Designing a Minibinder for S-adenosylmethionine Decarboxylase Proenzyme

The starting design is a 67-residue minibinder that lays two helices and a loop across the β-strands of its target, S-adenosylmethionine decarboxylase proenzyme from Candidatus Marsarchaeota group 2. The target sequence may cover just one domain. Every structure and binding effect described here is computed, and none is measured.

Target sequence: MSGGAEMVSGRHVMVELYGCCYKTLSDLELIKQILIDIATRLGSRILSEHFVKLDPGISGVLVIGESHISIHTWPEKSYASIDIYTCNKSSDLDEALLFVKKRFNPIQQCALLVERGLPEGFRVTEMKWGESHIEKSEMAQHVRE

Starting binder sequence: MRFRVTPDFDAISVLSPELKRMFADNLQEIVDLAAELEDENPKLFQALINAAERRAEGNGLRFERID

Folding the sequences together gives this model.
């Protein structure tokens, strides 16, 4: 299903979580519930769920409408990656990311937001977590041909 | 530097073959975008490539340099 994605604005946030608790990252039911809660906060309808425990890590994906949310955990490295692909407004995404921080309680996190299908082509933004707010710094902007 | 992201249908993954293709296509776009930034913003280029490579590993995809 590729025909509908051309020239359409899309947001892909790539989240890196460092220093997460082993028990959190290896708990399949907890990880599944966290992703479901992210989808709920985004106002997204969940179409299907695919989760597997690959000991010690977990891989999961939720298909939501025309997009998805995925996670991969490495408990032995205290690390997780989360991908949120969505067309939702920036404020909905910020609230979802603050929820992620609360549930994973990482020592350090960072995220890159890539926006595509813009009149100016693409934009890459670094996202940093404050106490109750996501701060954004544009890192690059490129005009599409 | 240029990279190709392709499905690895023999790799163990939560993703169906169709989802592997979709994820590979999405990461290919990130990698291609990163290549446009290499000269002007090498730190951002590297951050995007690293992020894409980790996601390829997590999703049962091949991540190969092609230049």
């Amino acid at each position: 299903m590729s025909g509908g994605a051309e020239m359409v604005s899309g947001r892909h946030v790539m989240v890196e979580l460092y220093g997460c608790c082993y028990k959190t990252l290896s708990d399949l039911e907890l990880i599944k519930q966290i992703l479901i809660d992210i989808a709920t906060r985004l106002g997204s309808r969940i179409l299907s769920e695919h989760f597997v425990k690959l000991d010690p890590g977990i891989s999961g994906v939720l298909v939501i409408g025309e997009s998805h949310i995925s996670i991969h955990t490495w408990p032995e490295k205290s690390y997780a990656s989360i991908d949120i692909y969505t067309c939702n407004k920036s404020s909905d995404l910020d609230e979802a990311l603050l929820f992620v921080k609360k549930r994973f309680n990482p020592i350090q996190q960072c995220a890159l937001l890539v926006e595509r299908g813009l009149p100016e082509g693409f934009r890459v933004t670094e996202m940093k977590w404050g106490e109750s707010h996501i701060e954004k710094s544009e890192m690059a902007q490129h005009v599409r041909e | 530097m240029r990279f190709r992201v392709t499905p690895d249908f023999d790799a163990i993954s939560v993703l169906s073959p169709e989802l592997k293709r979709m994820f590979a296509d999405n990461l290919q776009e990130i990698v291609d975008l990163a290549a446009e930034l290499e000269d002007e913003n090498p730190k951002l280029f590297q951050a995007l490539i690293n992020a894409a490579e980790r996601r390829a590993e997590g999703n049962g995809l091949r991540f190969e340099r092609i230049d």

From the binder's loop, V14 rests against target H50, F51, V52 and S59, and L15 against V61. Along helix 1, binder F23 meets target V61, H68 and S70, N26 meets Y85, and E29 forms a salt bridge with R116. Further on, binder I30 lies against target M14 and V114, with L33 and L37 against F122. On helix 2, binder L44 and L48 contact target L112, R54 pairs with E16, R55 with E16 and D83, and N59 hydrogen-bonds to H72.

Each trial edits the working design, meaning the best so far, and is compared with it. Edited positions always belong to the binder.

Trial 1. What does L19→M, in helix 1, do to the starting design? Result: The modelled interaction gets stronger. L19 has no lasting contact with the target, whereas M19 brushes target V61 and V63. Methionine's longer, flexible side chain may reach a hydrophobic patch that leucine misses, though the contact is light. M19 enters the working design.

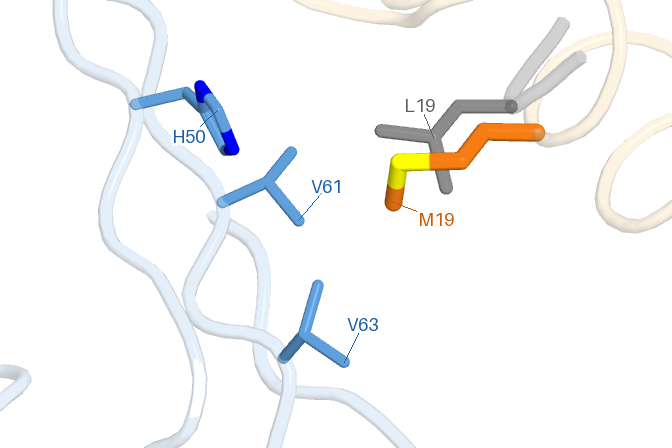
L19→M beside target H50, V61 and V63, with the old side chain in gray, the new one in orange and target residues in blue. The close-ups each come from a single predicted structure, whose polar contacts are dashed; only those that persist from model to model count as bonds in the text.

Trial 2. How does L48→P, in helix 2, fare? Result: The modelled interaction becomes much weaker. Proline still sits against target L112, as leucine does, but binder F23 loses target H68 and binder L44 loses target V124. Proline is short and lacks the backbone NH that a helix uses for hydrogen bonding, so it probably both fills the site poorly and disturbs the helix. L48 stays.

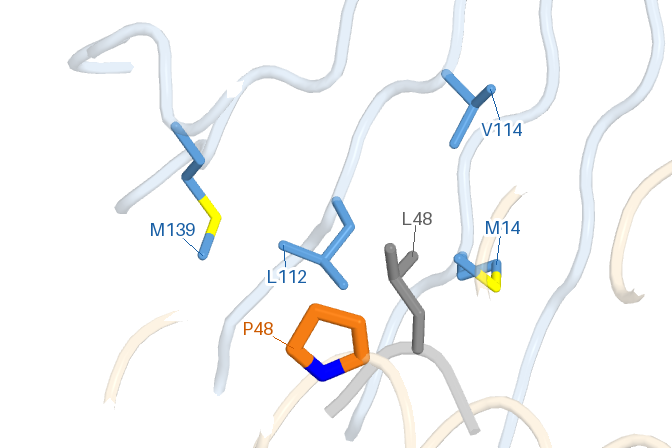
L48→P near target M14, L112, V114 and M139.

Trial 3. What follows from R55→F, in helix 2? Result: The modelled interaction weakens sharply. R55 lies against target M14 and D83, forms salt bridges with E16 and D83, and hydrogen-bonds to the backbone of V15 and I82. With phenylalanine, the binder cannot be placed reliably, so there are no new contacts to interpret. An aromatic ring offers neither charge nor hydrogen-bond donors, which likely explains the loss. The edit is dropped.

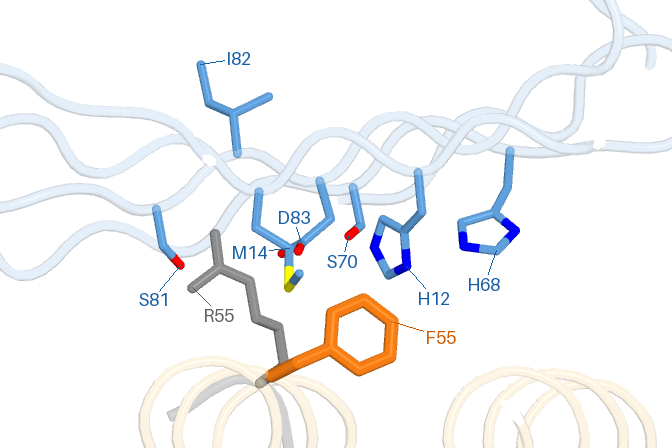
R55→F among target residues including M14, S81, I82 and D83.

Trial 4. What is the joint effect of F23→M and E29→V in helix 1 and A47→D in helix 2? Result: Together they make the modelled interaction far weaker. In the working design, F23 rests on target H68, while M23 only grazes S70. E29 lies against target R116 and hydrogen-bonds to it through its own backbone, while V29 hardly reaches it. D47 loses alanine's faint touch on target L112, a hydrophobic neighbour ill suited to a charge. All three positions give up contact, so the blame cannot be assigned to one. None of the edits is kept.

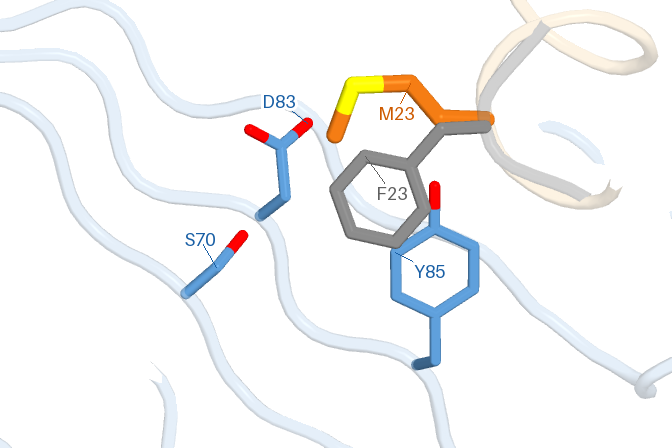
F23→M near target S70, D83 and Y85, with the old binder laid onto the new pose.

Trial 5. What happens with N26→Q, V31→A and L37→I, all in helix 1? Result: The modelled interaction is about the same. Glutamine, one carbon longer than asparagine, stays against target Y85 and adds a hydrogen bond to H68. Position 31 has no stable target contact in either form. I37 holds target F122 but gives up A140, and binder L44 loses target L112. Gains and losses may cancel, and the working design is unchanged.

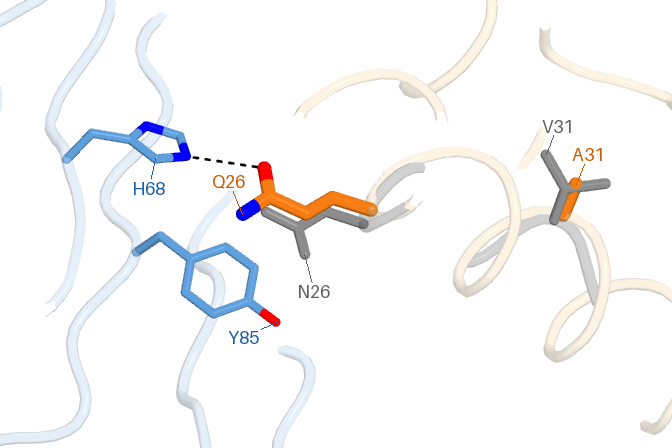
N26→Q and V31→A, shown with target H68 and Y85.

Trial 6. What does E29→M, in helix 1, do by itself? Result: A much weaker modelled interaction follows. Methionine still lies against target R116, but the backbone hydrogen bond disappears, as does binder L44's contact with target L112. Both methionine here and valine in trial 4 remove a negative charge beside an arginine, which suggests that this spot prefers an acid to a hydrophobic group. E29 remains.

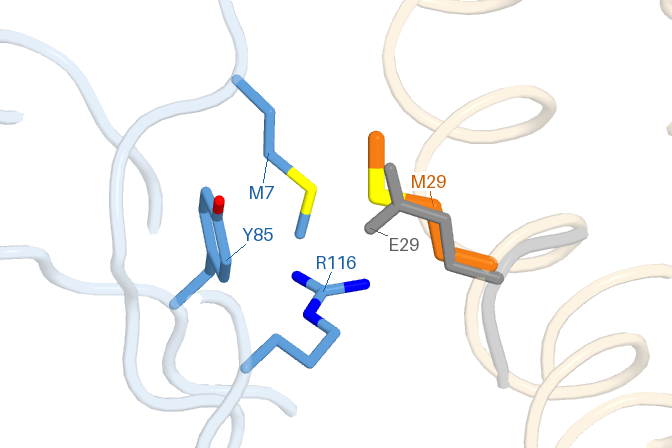
E29→M near target M7, Y85 and R116.

Trial 7. How does helix 2 respond to R55→S? Result: The modelled interaction is far weaker. Serine hydrogen-bonds to target D83, but arginine's salt bridges and its bonds to the target backbone are gone. Elsewhere, binder L48 gains target V124 and binder A51 gains target M14, while binder I30 and L44 lose M14 and L112, respectively. A short hydroxyl side chain apparently cannot replace a long, charged one. R55 is retained.

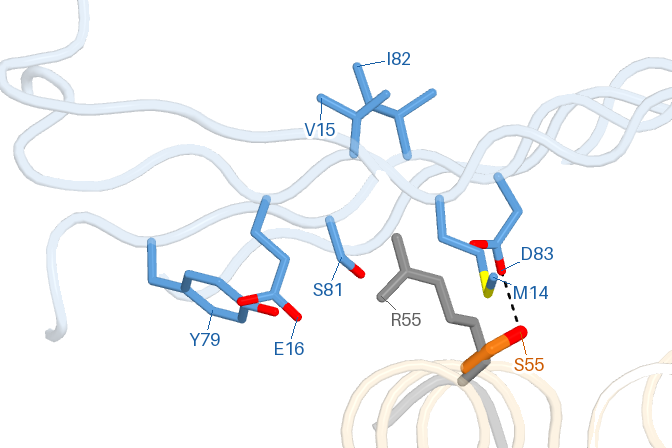
R55→S among target residues including M14, V15, E16, I82 and D83.

Trial 8. What comes of N59→S, in helix 2? Result: The modelled interaction holds roughly steady. Serine hydrogen-bonds to target H72 just as asparagine does, and binder I30 picks up target H12. This position seems to accept different small polar groups that can partner the histidine. The working design keeps N59.

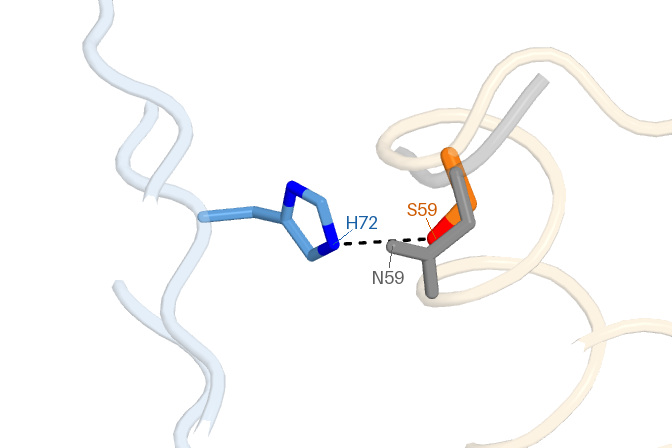
N59→S beside target H72.

Trial 9. What do L15→F in the loop, I30→L in helix 1 and R54→H in helix 2 do together? Result: They greatly weaken the modelled interaction. F15 spreads from target V61 onto G60 and H72, and target H50 trades its contact with binder V14 for one with binder M19. L30 keeps target M14 but loses V114. H54 retains a hydrogen bond to target Y79, yet loses arginine's packing there and its salt bridge with E16. The losses plausibly outweigh the wider reach of F15, although no edit is isolated. All are discarded.

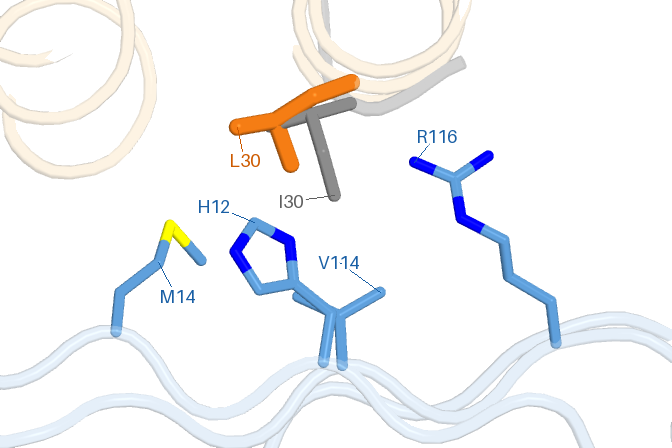
I30→L near target H12, M14, V114 and R116.

Trial 10. What is the outcome of I30→F and L37→V in helix 1, combined with R55→S in helix 2? Result: The modelled interaction is again much weaker. No dependable binding arrangement emerges to compare with the old contacts of I30 on target M14 and V114, L37 on F122 and A140, and R55 on E16 and D83. R55→S alone causes a large predicted loss in trial 7, so this says little about the other two edits. The working design stands.

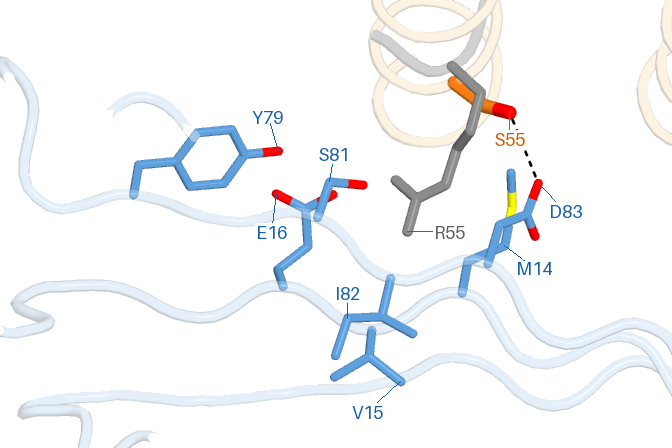
R55→S, shown with target residues including M14, E16, S81 and D83.

Trial 11. What about R55→G, in helix 2? Result: The modelled interaction weakens severely, and the binder's placement becomes uncertain. Glycine has no side chain to reach target E16 and D83, and it tends to loosen helices. With aromatic, small polar and absent side chains all faring badly, the likely common cause is the loss of arginine's reach, charge and hydrogen bonds. R55 stays.

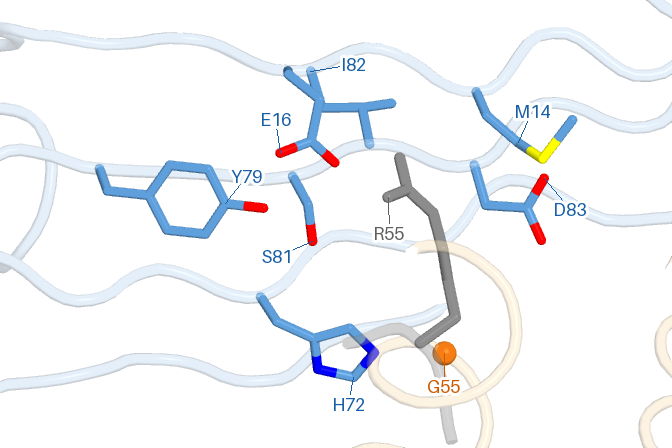
R55→G near target residues including M14, E16, I82 and D83.

Trial 12. How do D10→E in the loop, N26→Q in helix 1 and N59→D in helix 2 fare as a set? Result: The set yields a stronger modelled interaction. Position 10 has no regular target contact before or after. Q26 again adds a hydrogen bond to target H68 while resting on Y85, and D59 preserves the bond to H72. The bond from Q26 is the visible gain, but it also appears in trial 5 without a net benefit, so no single edit earns the credit. All three are carried forward.

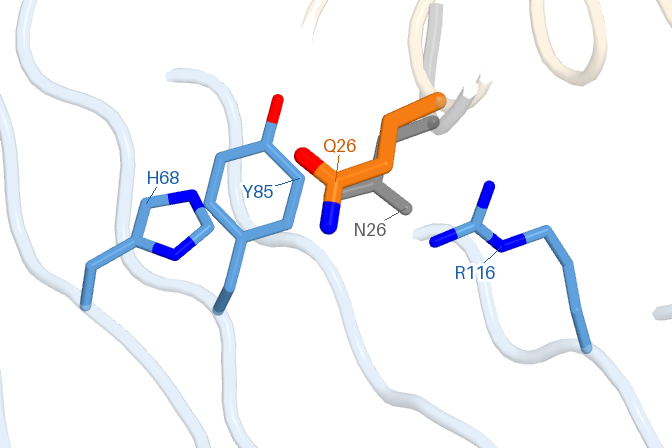
N26→Q beside target H68, Y85 and R116.

Trial 13. What does V31→A, in helix 1, do alone? Result: The modelled interaction is essentially unchanged. Neither valine nor alanine makes lasting contact with the target, so trimming this side chain presumably costs the interface little. The working design retains V31.

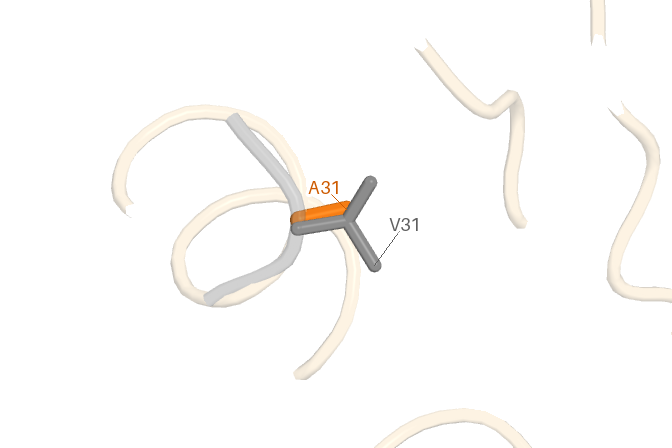
V31→A, with no target residue close enough to be drawn.

Trial 14. What is the effect of I12→L, in the loop? Result: There is little change in the modelled interaction. Isoleucine just skims target L54, and leucine makes no steady contact. So marginal a touch probably contributes little. I12 remains.

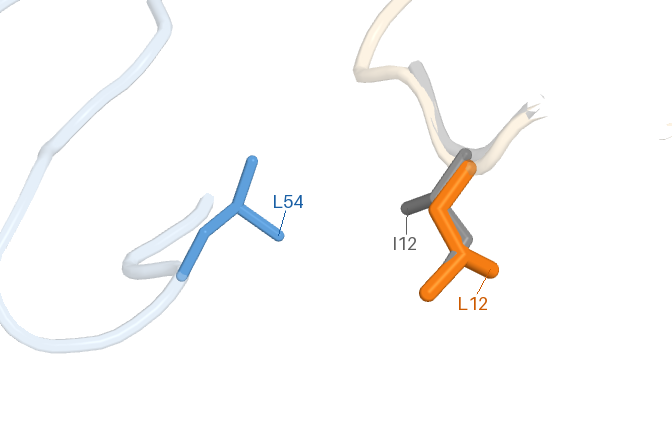
I12→L near target L54.

Trial 15. What follows from A52→L, in helix 2? Result: The modelled interaction gets far weaker. Alanine has no steady target contact, while leucine reaches target M14. However, binder I30 loses its own contact with M14, and binder D59 comes close to target D83, putting like charges together. The added bulk seems to crowd an occupied site and shift its neighbours. A52 is kept.

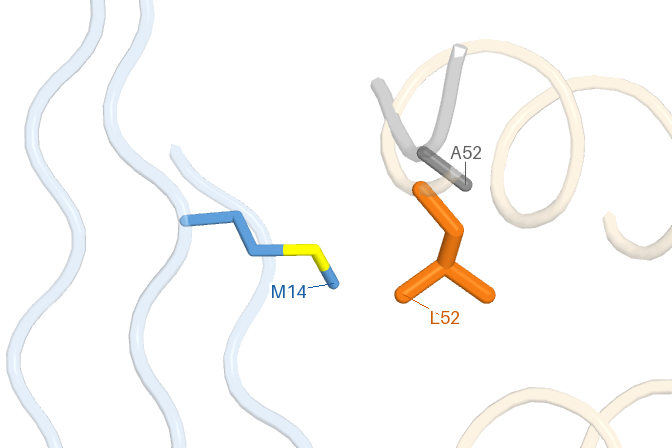
A52→L beside target M14.

Trial 16. What happens with I30→M and L33→Y in helix 1, plus R54→H in helix 2? Result: The combination leaves the modelled interaction much weaker. M30 contacts target M14 but not V114, and Y33 rests on F122 as leucine does. H54 hydrogen-bonds to target Y79 in place of arginine's packing there and its salt bridge with E16. Trial 9 also loses V114 and this salt bridge, making both plausible causes, but neither trial separates them. None of the edits is adopted.

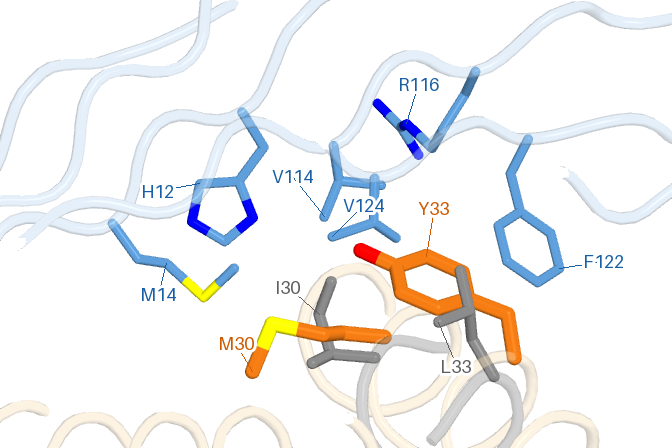
L33→Y and I30→M among target residues including M14, V114, F122 and V124.

Trial 17. How does L27→R, in helix 1, affect the design? Result: The modelled interaction grows stronger. L27 has no stable target contact, whereas R27 forms a salt bridge with target D83, and binder D59 gains a backbone hydrogen bond to target H72. Arginine's length and positive charge probably let this position join R55 in engaging the acidic patch. R27 enters the working design.

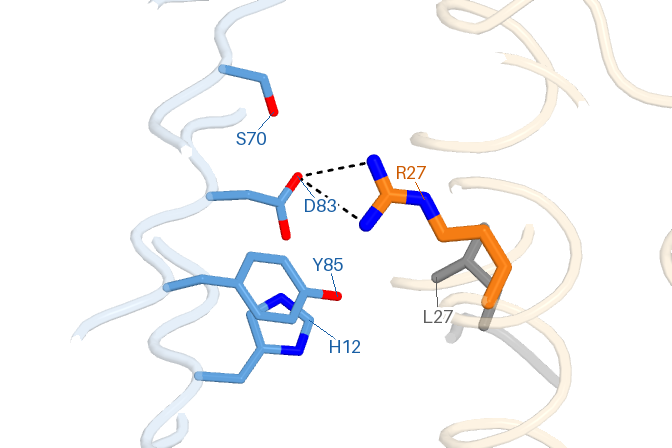
L27→R near target H12, S70, D83 and Y85.

Trial 18. What does L48→V, in helix 2, bring? Result: The modelled interaction becomes far weaker. Leucine sits firmly on target L112, while valine only brushes M14, L112 and V124. Binder L37, K43 and A47 gain contacts with target V124, E138 and L112, respectively, but binder F23 loses target V61, I30 loses M14, and N41 loses its hydrogen bond to the M139 backbone. Like proline, valine is shorter than leucine and less suited to a helix, which may explain why the interface rearranges. L48 stays.

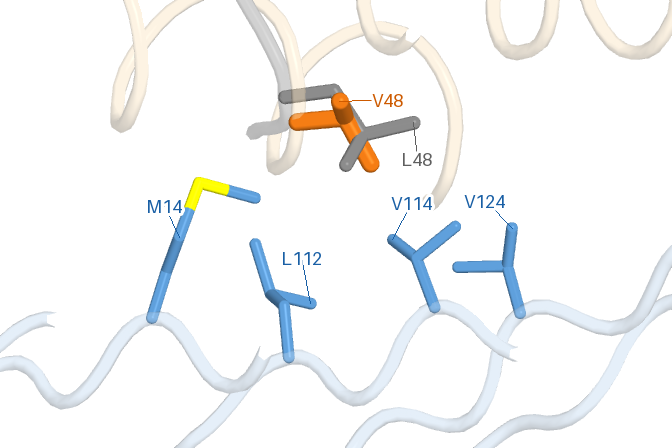
L48→V near target M14, L112, V114 and V124.

The best design overall comes from trial 17 and carries D10→E, L19→M, N26→Q, L27→R and N59→D. Its modelled interaction is far stronger than that of the starting design, and its interface is predicted with confidence.

Final binder sequence: MRFRVTPDFEAISVLSPEMKRMFADQRQEIVDLAAELEDENPKLFQALINAAERRAEGDGLRFERID

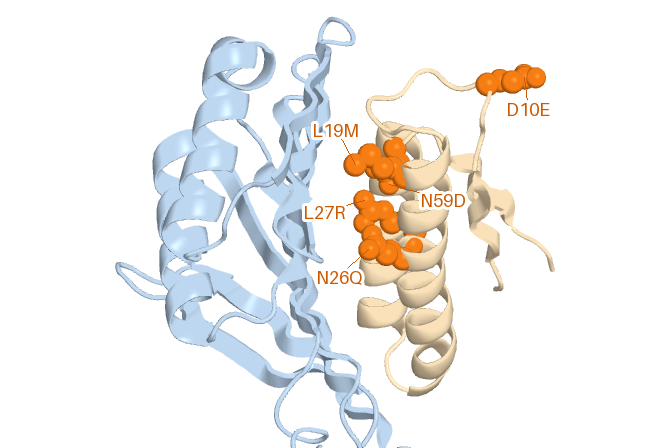
The whole final complex, with the target in pale blue, the binder in pale orange and the side chains that differ from the start as orange spheres.

The predictions favor positive charge against the target's acidic patch. The clearest case is arginine at binder position 55, which pairs with target E16 and D83 and bonds to the nearby backbone. A second arginine at 27 adds to the hold on D83. Arginine at 54 also pairs with E16, though it is only ever replaced alongside other edits. Opposite target R116, the preference reverses, and glutamate suits binder position 29.

On the hydrophobic surfaces, the predictions favor a close fit over sheer size: leucine at 48 against target L112, methionine at 19 against V61, and a small alanine at 52 that leaves room around target M14. Binder V14, F23, I30, L33, L37 and L44 supply further packing, although none is tested alone. Target histidines take polar partners, with glutamine at 26 reaching H68 and asparagine, serine or aspartate at 59 bonding to H72. Binder positions 12 and 31 tolerate the modest edits tried.

The models argue against replacing R55, putting a hydrophobic side chain at 29, using proline or valine at 48, or adding bulk at 52, where a new contact comes at the cost of an existing one.